# Stepwise replacements in a minibinder against an anti-sigma factor antagonist

The binder covers a patch of helices and adjoining loops on an anti-sigma factor antagonist from Bacteroidota. This surface mixes leucine, isoleucine, methionine and valine with serines and a few larger polar or charged residues. The binder is a helical protein of 90 residues.

Target sequence: MEELCYFCLKQLFLEFKVENNSNHIIIRCTSDKLDALVAPELKSLFLHHSNNGANAFVVDLENVKYCDSSGLSALLVGNRILKEKEGKLVIFGINPMVQKIIAISQLDTVFNIFENEQIALNNIK

Starting binder sequence: DEETLQELLQRILRALRKVKRSGDPEDKEELKRLMIRFARKAAKENGGDSEEDFAIIGTALIAFIRYYADDDDDDGLLSIIEEVFAEFAQ

The predicted pose of the binder on its target:
Amino acid sequence: MEELCYFCLKQLFLEFKVENNSNHIIIRCTSDKLDALVAPELKSLFLHHSNNGANAFVVDLENVKYCDSSGLSALLVGNRILKEKEGKLVIFGINPMVQKIIAISQLDTVFNIFENEQIALNNIK
Amino acid sequence: DEETLQELLQRILRALRKVKRSGDPEDKEELKRLMIRFARKAAKENGGDSEEDFAIIGTALIAFIRYYADDDDDDGLLSIIEEVFAEFAQ
Repeated sequence: MEELCYFCLKQLFLEFKVENNSNHIIIRCTSDKLDALVAPELKSLFLHHSNNGANAFVVDLENVKYCDSSGLSALLVGNRILKEKEGKLVIFGINPMVQKIIAISQLDTVFNIFENEQIALNNIK
Repeated sequence: DEETLQELLQRILRALRKVKRSGDPEDKEELKRLMIRFARKAAKENGGDSEEDFAIIGTALIAFIRYYADDDDDDGLLSIIEEVFAEFAQ
């Protein structure tokens, strides 16, 4: 029972590592792609932790090389959930390709994007 | 004096709605012309190569529609965009 539950939980969160801190949650994408394969897991993490009282999320995208519209949609869902709760979602580690997509789509004013983890943490209140 | 990326995106959204409403081939051709103009301007302003820019520009357009197309039938608009992108790939 215990080993099966551990295995099942490990399979559910293969593409993201979650760090619970007293004031915020850090979600680290371990996949090099933020796409339709991983977007549902990211959405679930926002919903689950928000429903458990989390109001501040830090999303680490430093490993992400490619992002499609499904991946961006997952981030927009998280942004909406937290805006409705007067919480905050910040993002860091955007590579040049993902930054281009966000700029061309005119979403750069919608997301709170920072250069690195420390700057993102300084802006999560 | 030059049309901005945001203005082109708004024109593309309006053209999409017109294609969805009318189904007119002439409206679809206007949508295609606007998408080409947007792609050229986006590439010029962002300094990418043509193959990478095509994928980036397509992803960006879809993301814009998902966020900015409020009460409209987003699935219907996205279906038209995907159809046009398939025609460009030929």

All structures, and the effect of every sequence change, are inferred from computation rather than measured. Each step alters the baseline, meaning the best design up to that point, and is compared with it. Replacements always refer to the binder.

## Step 1: L9V

L9, in binder helix 1, rests against target Q106. In simulations of the complex, the L9V variant is predicted to bind much less favorably than the baseline. No reliable placement on the target emerges. Valine is shorter and less suited to helices, so it may lose reach or unsettle helix 1. L9 stays.

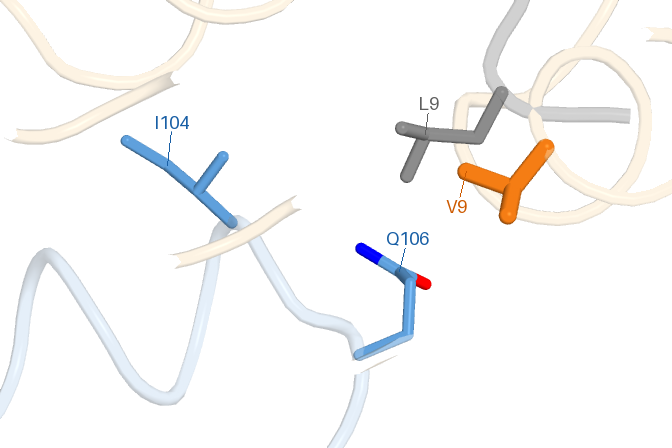
L9V near target I104 and Q106, with the old side chain in gray, the new one in orange and target residues in blue. These views use one predicted model apiece and draw its polar contacts as dashes; a bond that most other predictions lack is treated as absent in the text.

## Step 2: Q6I

Q6, one turn earlier in helix 1, also touches target Q106. The model suggests that Q6I makes little difference to binding. Isoleucine keeps the same contact, which implies that the glutamine amide is not needed here. The baseline is unchanged.

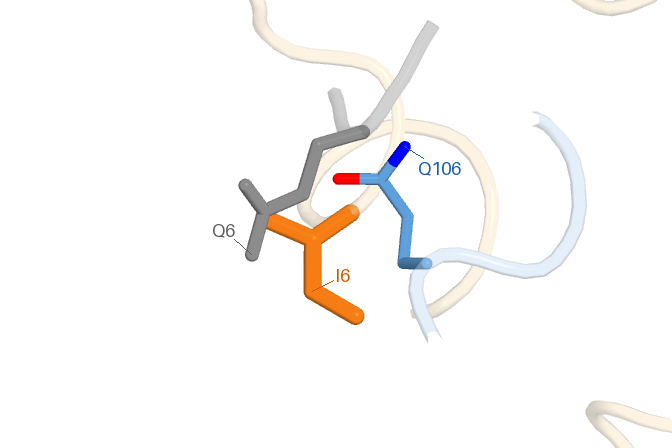
Q6I beside target Q106.

## Step 3: F38Q/I56Y

F38 in helix 2 contacts target I104, while I56 in helix 3 lies against target M97, K100 and I101. In terms of predicted binding, F38Q/I56Y is a large setback. The model cannot place this variant with confidence. Glutamine removes a nonpolar partner for I104 and tyrosine may crowd the space isoleucine fills, but either could be responsible. Neither is kept.

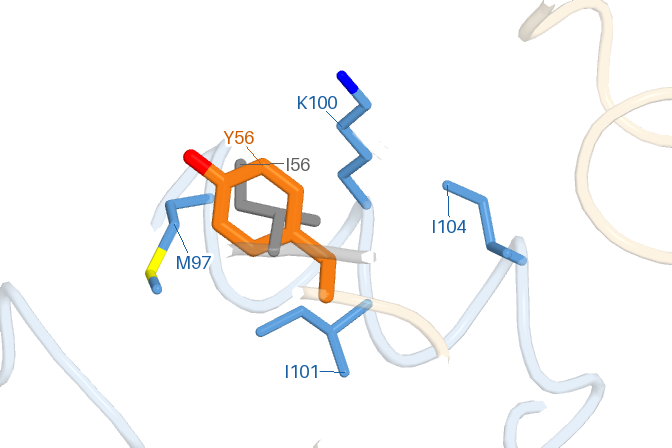
I56Y among target M97, K100, I101 and I104.

## Step 4: A63S/Y68D

Both positions are in helix 3. A63 only grazes target S69, L72, S105 and L107, and Y68 hydrogen-bonds to the backbone of target Q106. The A63S/Y68D variant is predicted to bind less favorably than the baseline, and its position on the target is uncertain. Serine brings a hydroxyl close to two leucines, and aspartate is probably too short to reproduce the tyrosine's bond. The two effects cannot be separated, and both replacements are dropped.

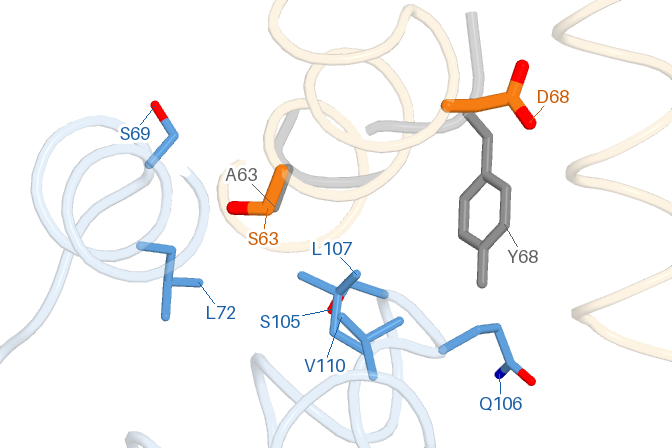
A63S/Y68D with target S69, L72, S105, Q106, L107 and V110.

## Step 5: A42V/Y67V

A42 in helix 2 meets target I104, and Y67 in helix 3 covers target L76, L107 and V110. A42V/Y67V is predicted to impair binding severely. No dependable complex results. Valine probably cannot span the three nonpolar residues under the tyrosine ring, although added bulk at position 42 could also contribute. The baseline stands.

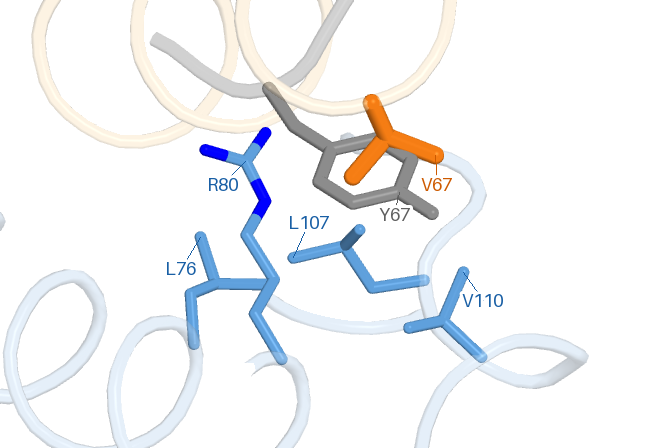
Y67V facing target L76, R80, L107 and V110.

## Step 6: A60E

A60, in the middle of helix 3, nestles against target I101, I104 and S105. For modelled binding, A60E is a major loss relative to the baseline. The binder no longer docks convincingly. Glutamate would push a longer, charged side chain into a close and largely nonpolar site, likely costing both fit and hydration. Alanine is retained.

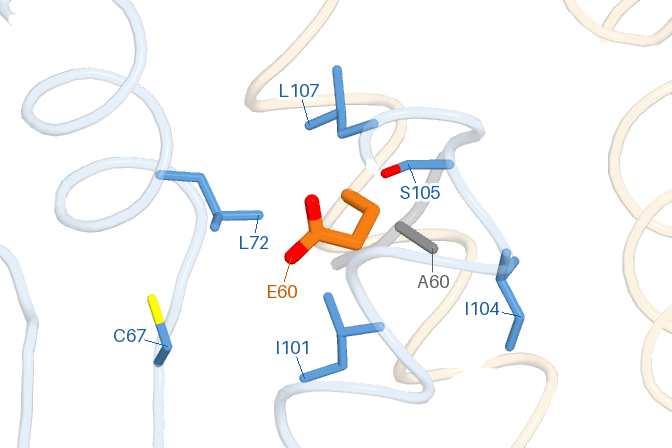
A60E surrounded by target C67, L72, I101, I104, S105 and L107.

## Step 7: Y68V

This replacement alters only Y68, the helix 3 residue that bonds to the backbone of target Q106. From simulations, the Y68V variant is expected to bind far less favorably than the baseline. Its placement is unresolved. Valine has neither the length nor the hydroxyl of tyrosine, and the loss of either could explain the result. Y68 remains.

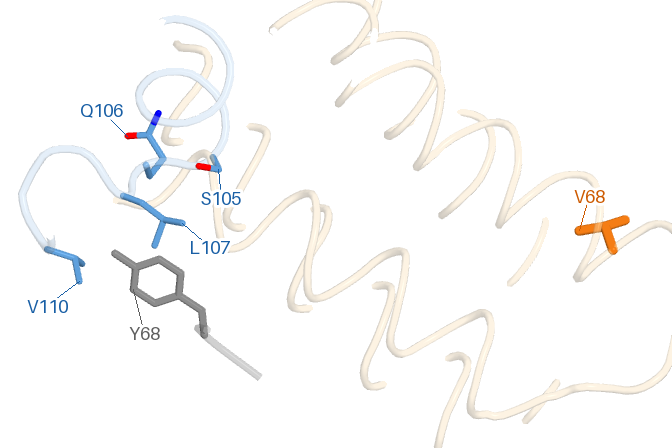
Y68V, with the variant laid onto the earlier design's pose, near target S105, Q106, L107 and V110.

## Step 8: A55H

A55, early in helix 3, has no persistent contact with the target. A55H is predicted to improve binding greatly. Histidine reaches target Y66, D68 and M97 and hydrogen-bonds to the backbone of target C67. Binder T59 gains a contact with target S69, while binder N46 stops packing against target K100. A ring with polar nitrogens appears well matched to this loop, which offers side chains to lean on and an available backbone group. The A55H design becomes the baseline.

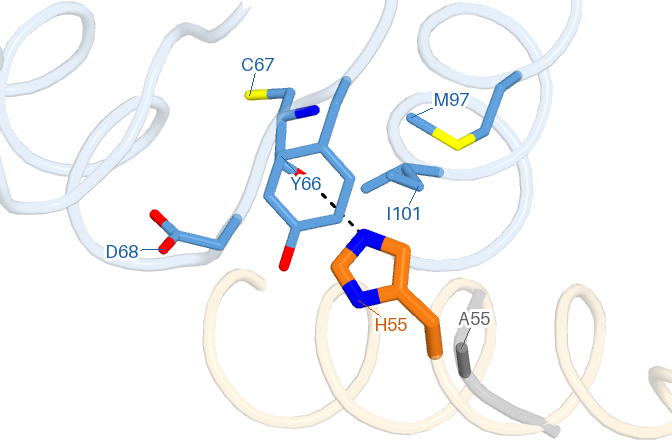
A55H with target Y66, C67, D68, M97 and I101.

## Step 9: L9F/G47E

L9 in helix 1 touches target Q106, and the backbone of G47, in the loop after helix 2, hydrogen-bonds to target K100. In terms of computed binding, L9F/G47E falls far behind the baseline. The model finds no trustworthy arrangement. Phenylalanine may be too bulky, or the loop may need a conformation that glycine adopts more easily than glutamate. Neither replacement is carried forward.

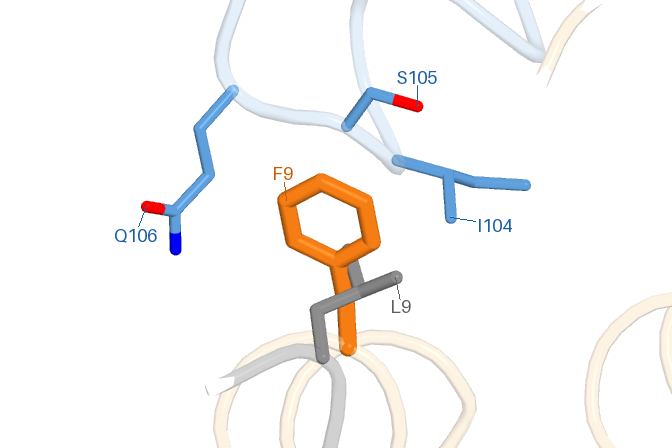
L9F near target I104, S105 and Q106.

## Step 10: I62L/F64M

In helix 3, I62 contacts target S69, and F64 lies against target S105 and Q106. The I62L/F64M variant is predicted to bind less favorably than the baseline. L62 still meets S69, which binder R66 now also touches, but M64 keeps only S105. Binder Q6 and L9 lose Q106, and binder A42 loses target I104. The ring at 64 may help position helices 1 and 2, though I62L could share the blame. The pair is discarded.

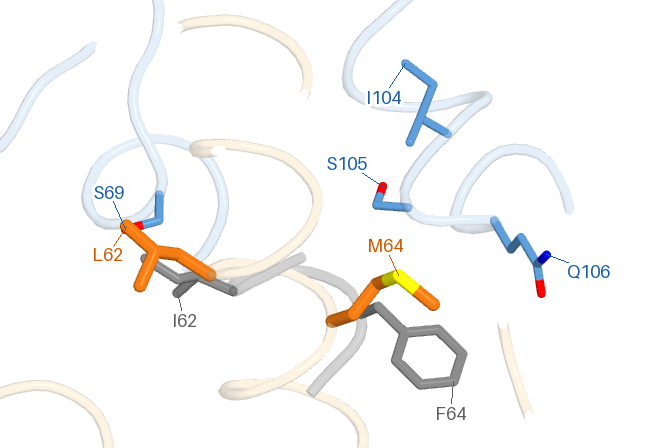
I62L/F64M with target S69, I104, S105 and Q106.

## Step 11: I62L/F64L

The same two residues change, I62 beside target S69 and F64 beside target S105 and Q106. I62L/F64L is expected to impair binding sharply. This time no credible docking is found. Only position 64 differs from the previous variant, so leucine seems a poorer substitute there than methionine, perhaps because it is shorter and less adaptable. The baseline is kept.

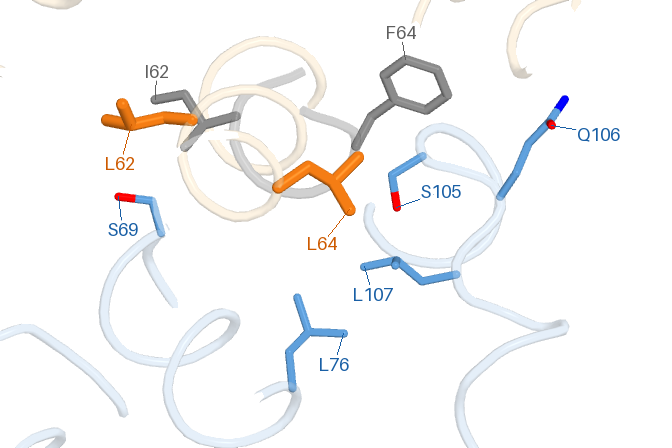
I62L/F64L with target S69, L76, S105, Q106 and L107.

## Step 12: F64L/Y68F

F64 contacts target S105 and Q106. Y68, one turn along helix 3, both leans on Q106 and bonds to its backbone. For predicted binding, F64L/Y68F is a large decline from the baseline. The complex is poorly defined. Phenylalanine cannot make the tyrosine's hydrogen bond, but F64L also featured in the preceding loss, so the hydroxyl's own contribution is unknown. Both original residues stay.

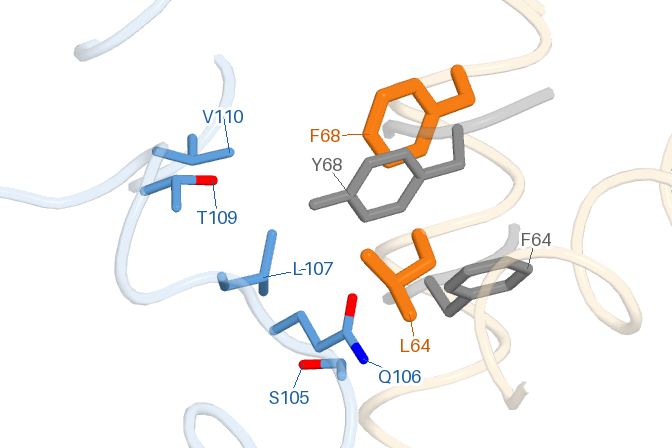
F64L/Y68F near target S105, Q106, L107, T109 and V110.

## Step 13: D70E

D70 sits in the loop after helix 3 and makes no lasting contact with the target. In simulations, the D70E variant is predicted to bind much less favorably than the baseline. E70 also stays clear of the target, and the only contact lost is between binder A42 and target I104. The contacts do not explain so large an effect. Aspartate may help terminate the helix or shape the loop, and it is retained.

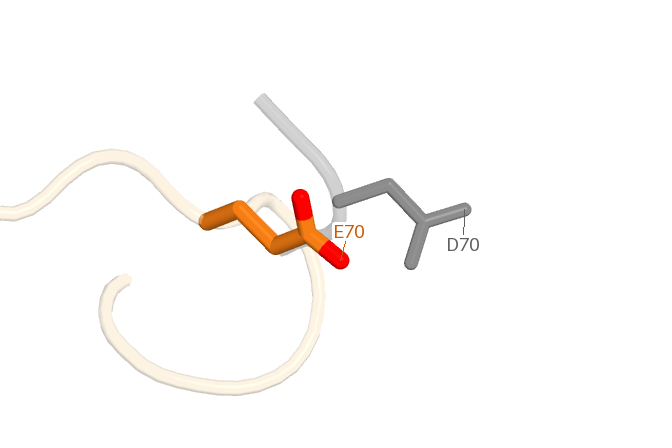
D70E, with the old binder laid onto the new pose and no target residue close enough to be drawn.

## Step 14: A60Y

A60 in helix 3 still sits against target I101, I104 and S105. The model indicates that A60Y strongly impairs binding. It gives no reliable position for the binder. Since a charged side chain and an aromatic one both fare badly here, lack of room is the simplest shared explanation. A60 is kept.

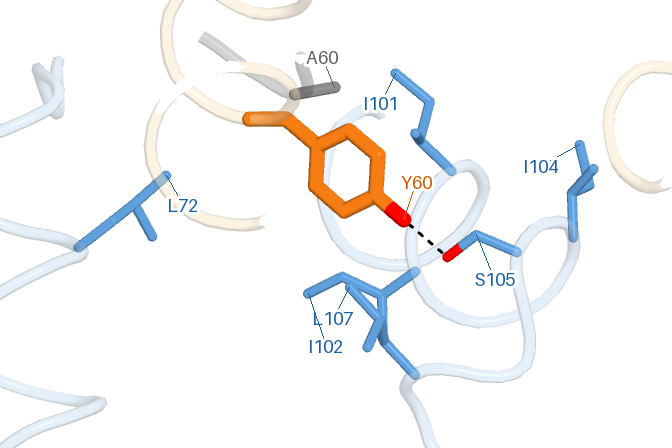
A60Y among target L72, I101, I102, I104, S105 and L107.

## Step 15: N46Y/A63L

N46 in helix 2 touches target I104 and makes a backbone hydrogen bond with target K100. A63 in helix 3 just brushes target L72, L76, S105 and L107. In terms of predicted binding, N46Y/A63L is an improvement over the baseline.

Y46 preserves both of the asparagine's interactions, while L63 now presses against L72, L76 and L107. Binder R66 gains a hydrogen bond to target S73, binder Y68 packs against L107, and binder A42 loses I104. Leucine plausibly fills a nonpolar hollow that alanine leaves open, but neither replacement is tested alone. Both enter the baseline.

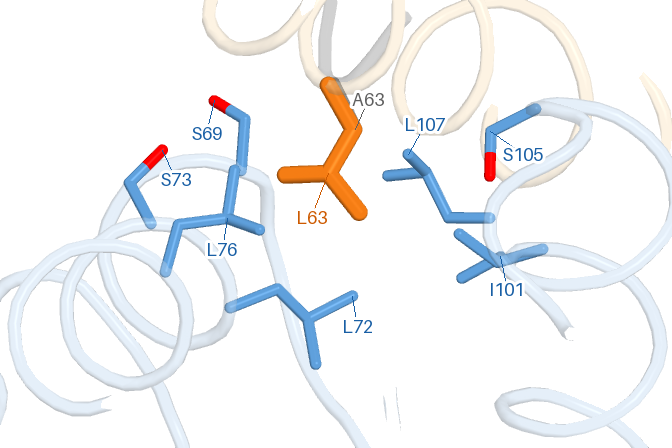
A63L facing target S69, L72, S73, L76, I101, S105 and L107.

## Step 16: F64L/Y68R

In the current baseline, F64 contacts target S105 and Y68 contacts target L107. The F64L/Y68R variant is computed to bind far less favorably than the baseline. L64 keeps S105, but R68 loses L107 and only skims target Q106. A flexible, charged side chain is probably a poor substitute for a ring against leucine. F64L again confounds the comparison, and neither replacement is adopted.

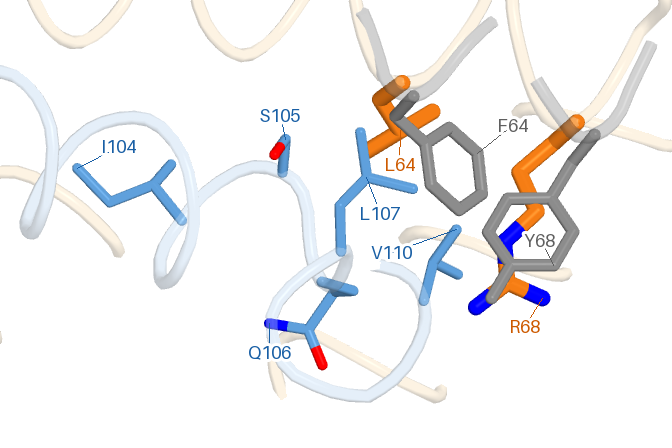
F64L/Y68R with target I104, S105, Q106, L107 and V110.

## Step 17: F64Y

F64, against target S105, here acquires a hydroxyl on its helix 3 ring. F64Y is predicted to improve binding. Y64 itself touches target S105 and L107 only lightly. Elsewhere, binder L5 gains target Q106, binder L9 gains S105 and binder A42 regains target I104, while binder R66 loses its bond to target S73. The benefit may therefore be indirect, with the ring helping to seat helices 1 and 2. F64Y is carried forward.

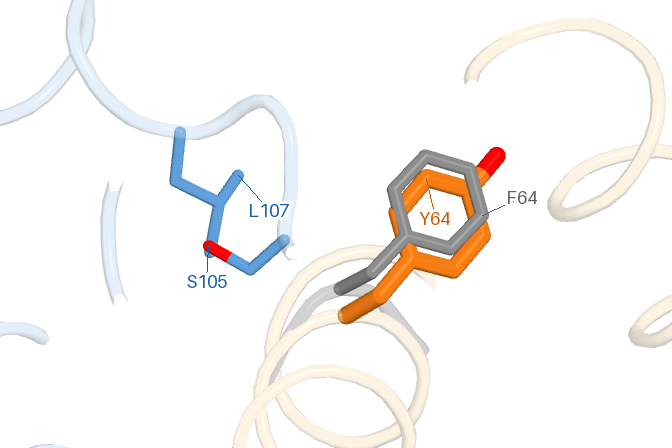
F64Y beside target S105 and L107.

## The resulting design

The best design overall is N46Y/A55H/A63L/F64Y. Its interface is modelled with confidence, and it is predicted to bind far more favorably than the starting binder.

Final binder sequence: DEETLQELLQRILRALRKVKRSGDPEDKEELKRLMIRFARKAAKEYGGDSEEDFHIIGTALILYIRYYADDDDDDGLLSIIEEVFAEFAQ

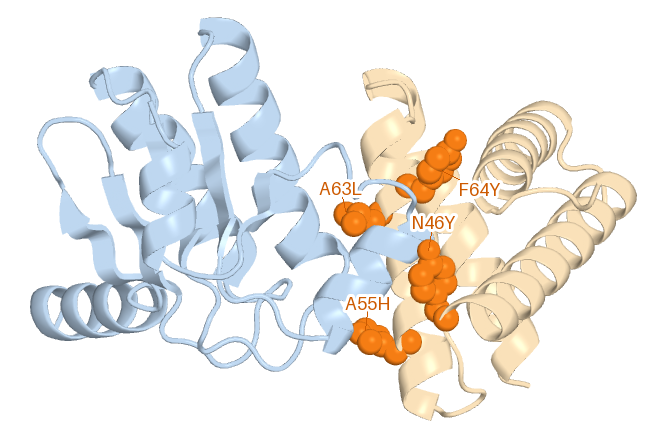
The whole final complex, with the target in pale blue, the binder in pale orange and side chains that differ from the start as orange spheres.

## What the predictions favor on this target

Binder helix 3 carries most of the interface. The predictions favor histidine at 55, against the target's Y66–D68 loop and bonded to the C67 backbone, and small alanine at 60, against target I101, I104 and S105. The best design places nonpolar side chains on the target's nonpolar patches: I56 on M97 and I101, L63 on L72, L76 and L107, and Y67 on L76, L107 and V110. Support for these three comes only from paired replacements. Binder T59, I62 and R66 cover target S69, and R66 also bonds to target S70.

Tyrosine is preferred at binder positions 64 and 68, near target S105 and L107. From helix 2, F38, A42 and Y46 enclose target I104. From helix 1, L5, Q6 and L9 meet target Q106, with position 6 tolerating isoleucine.

The predictions argue against bulk or charge at binder position 60, valine at 9 or 68, and glutamate at 70, even though that position lies off the interface. Every variant lacking an aromatic ring at 64, 67 or 68 is also predicted to bind less well, although most of these carry a second replacement.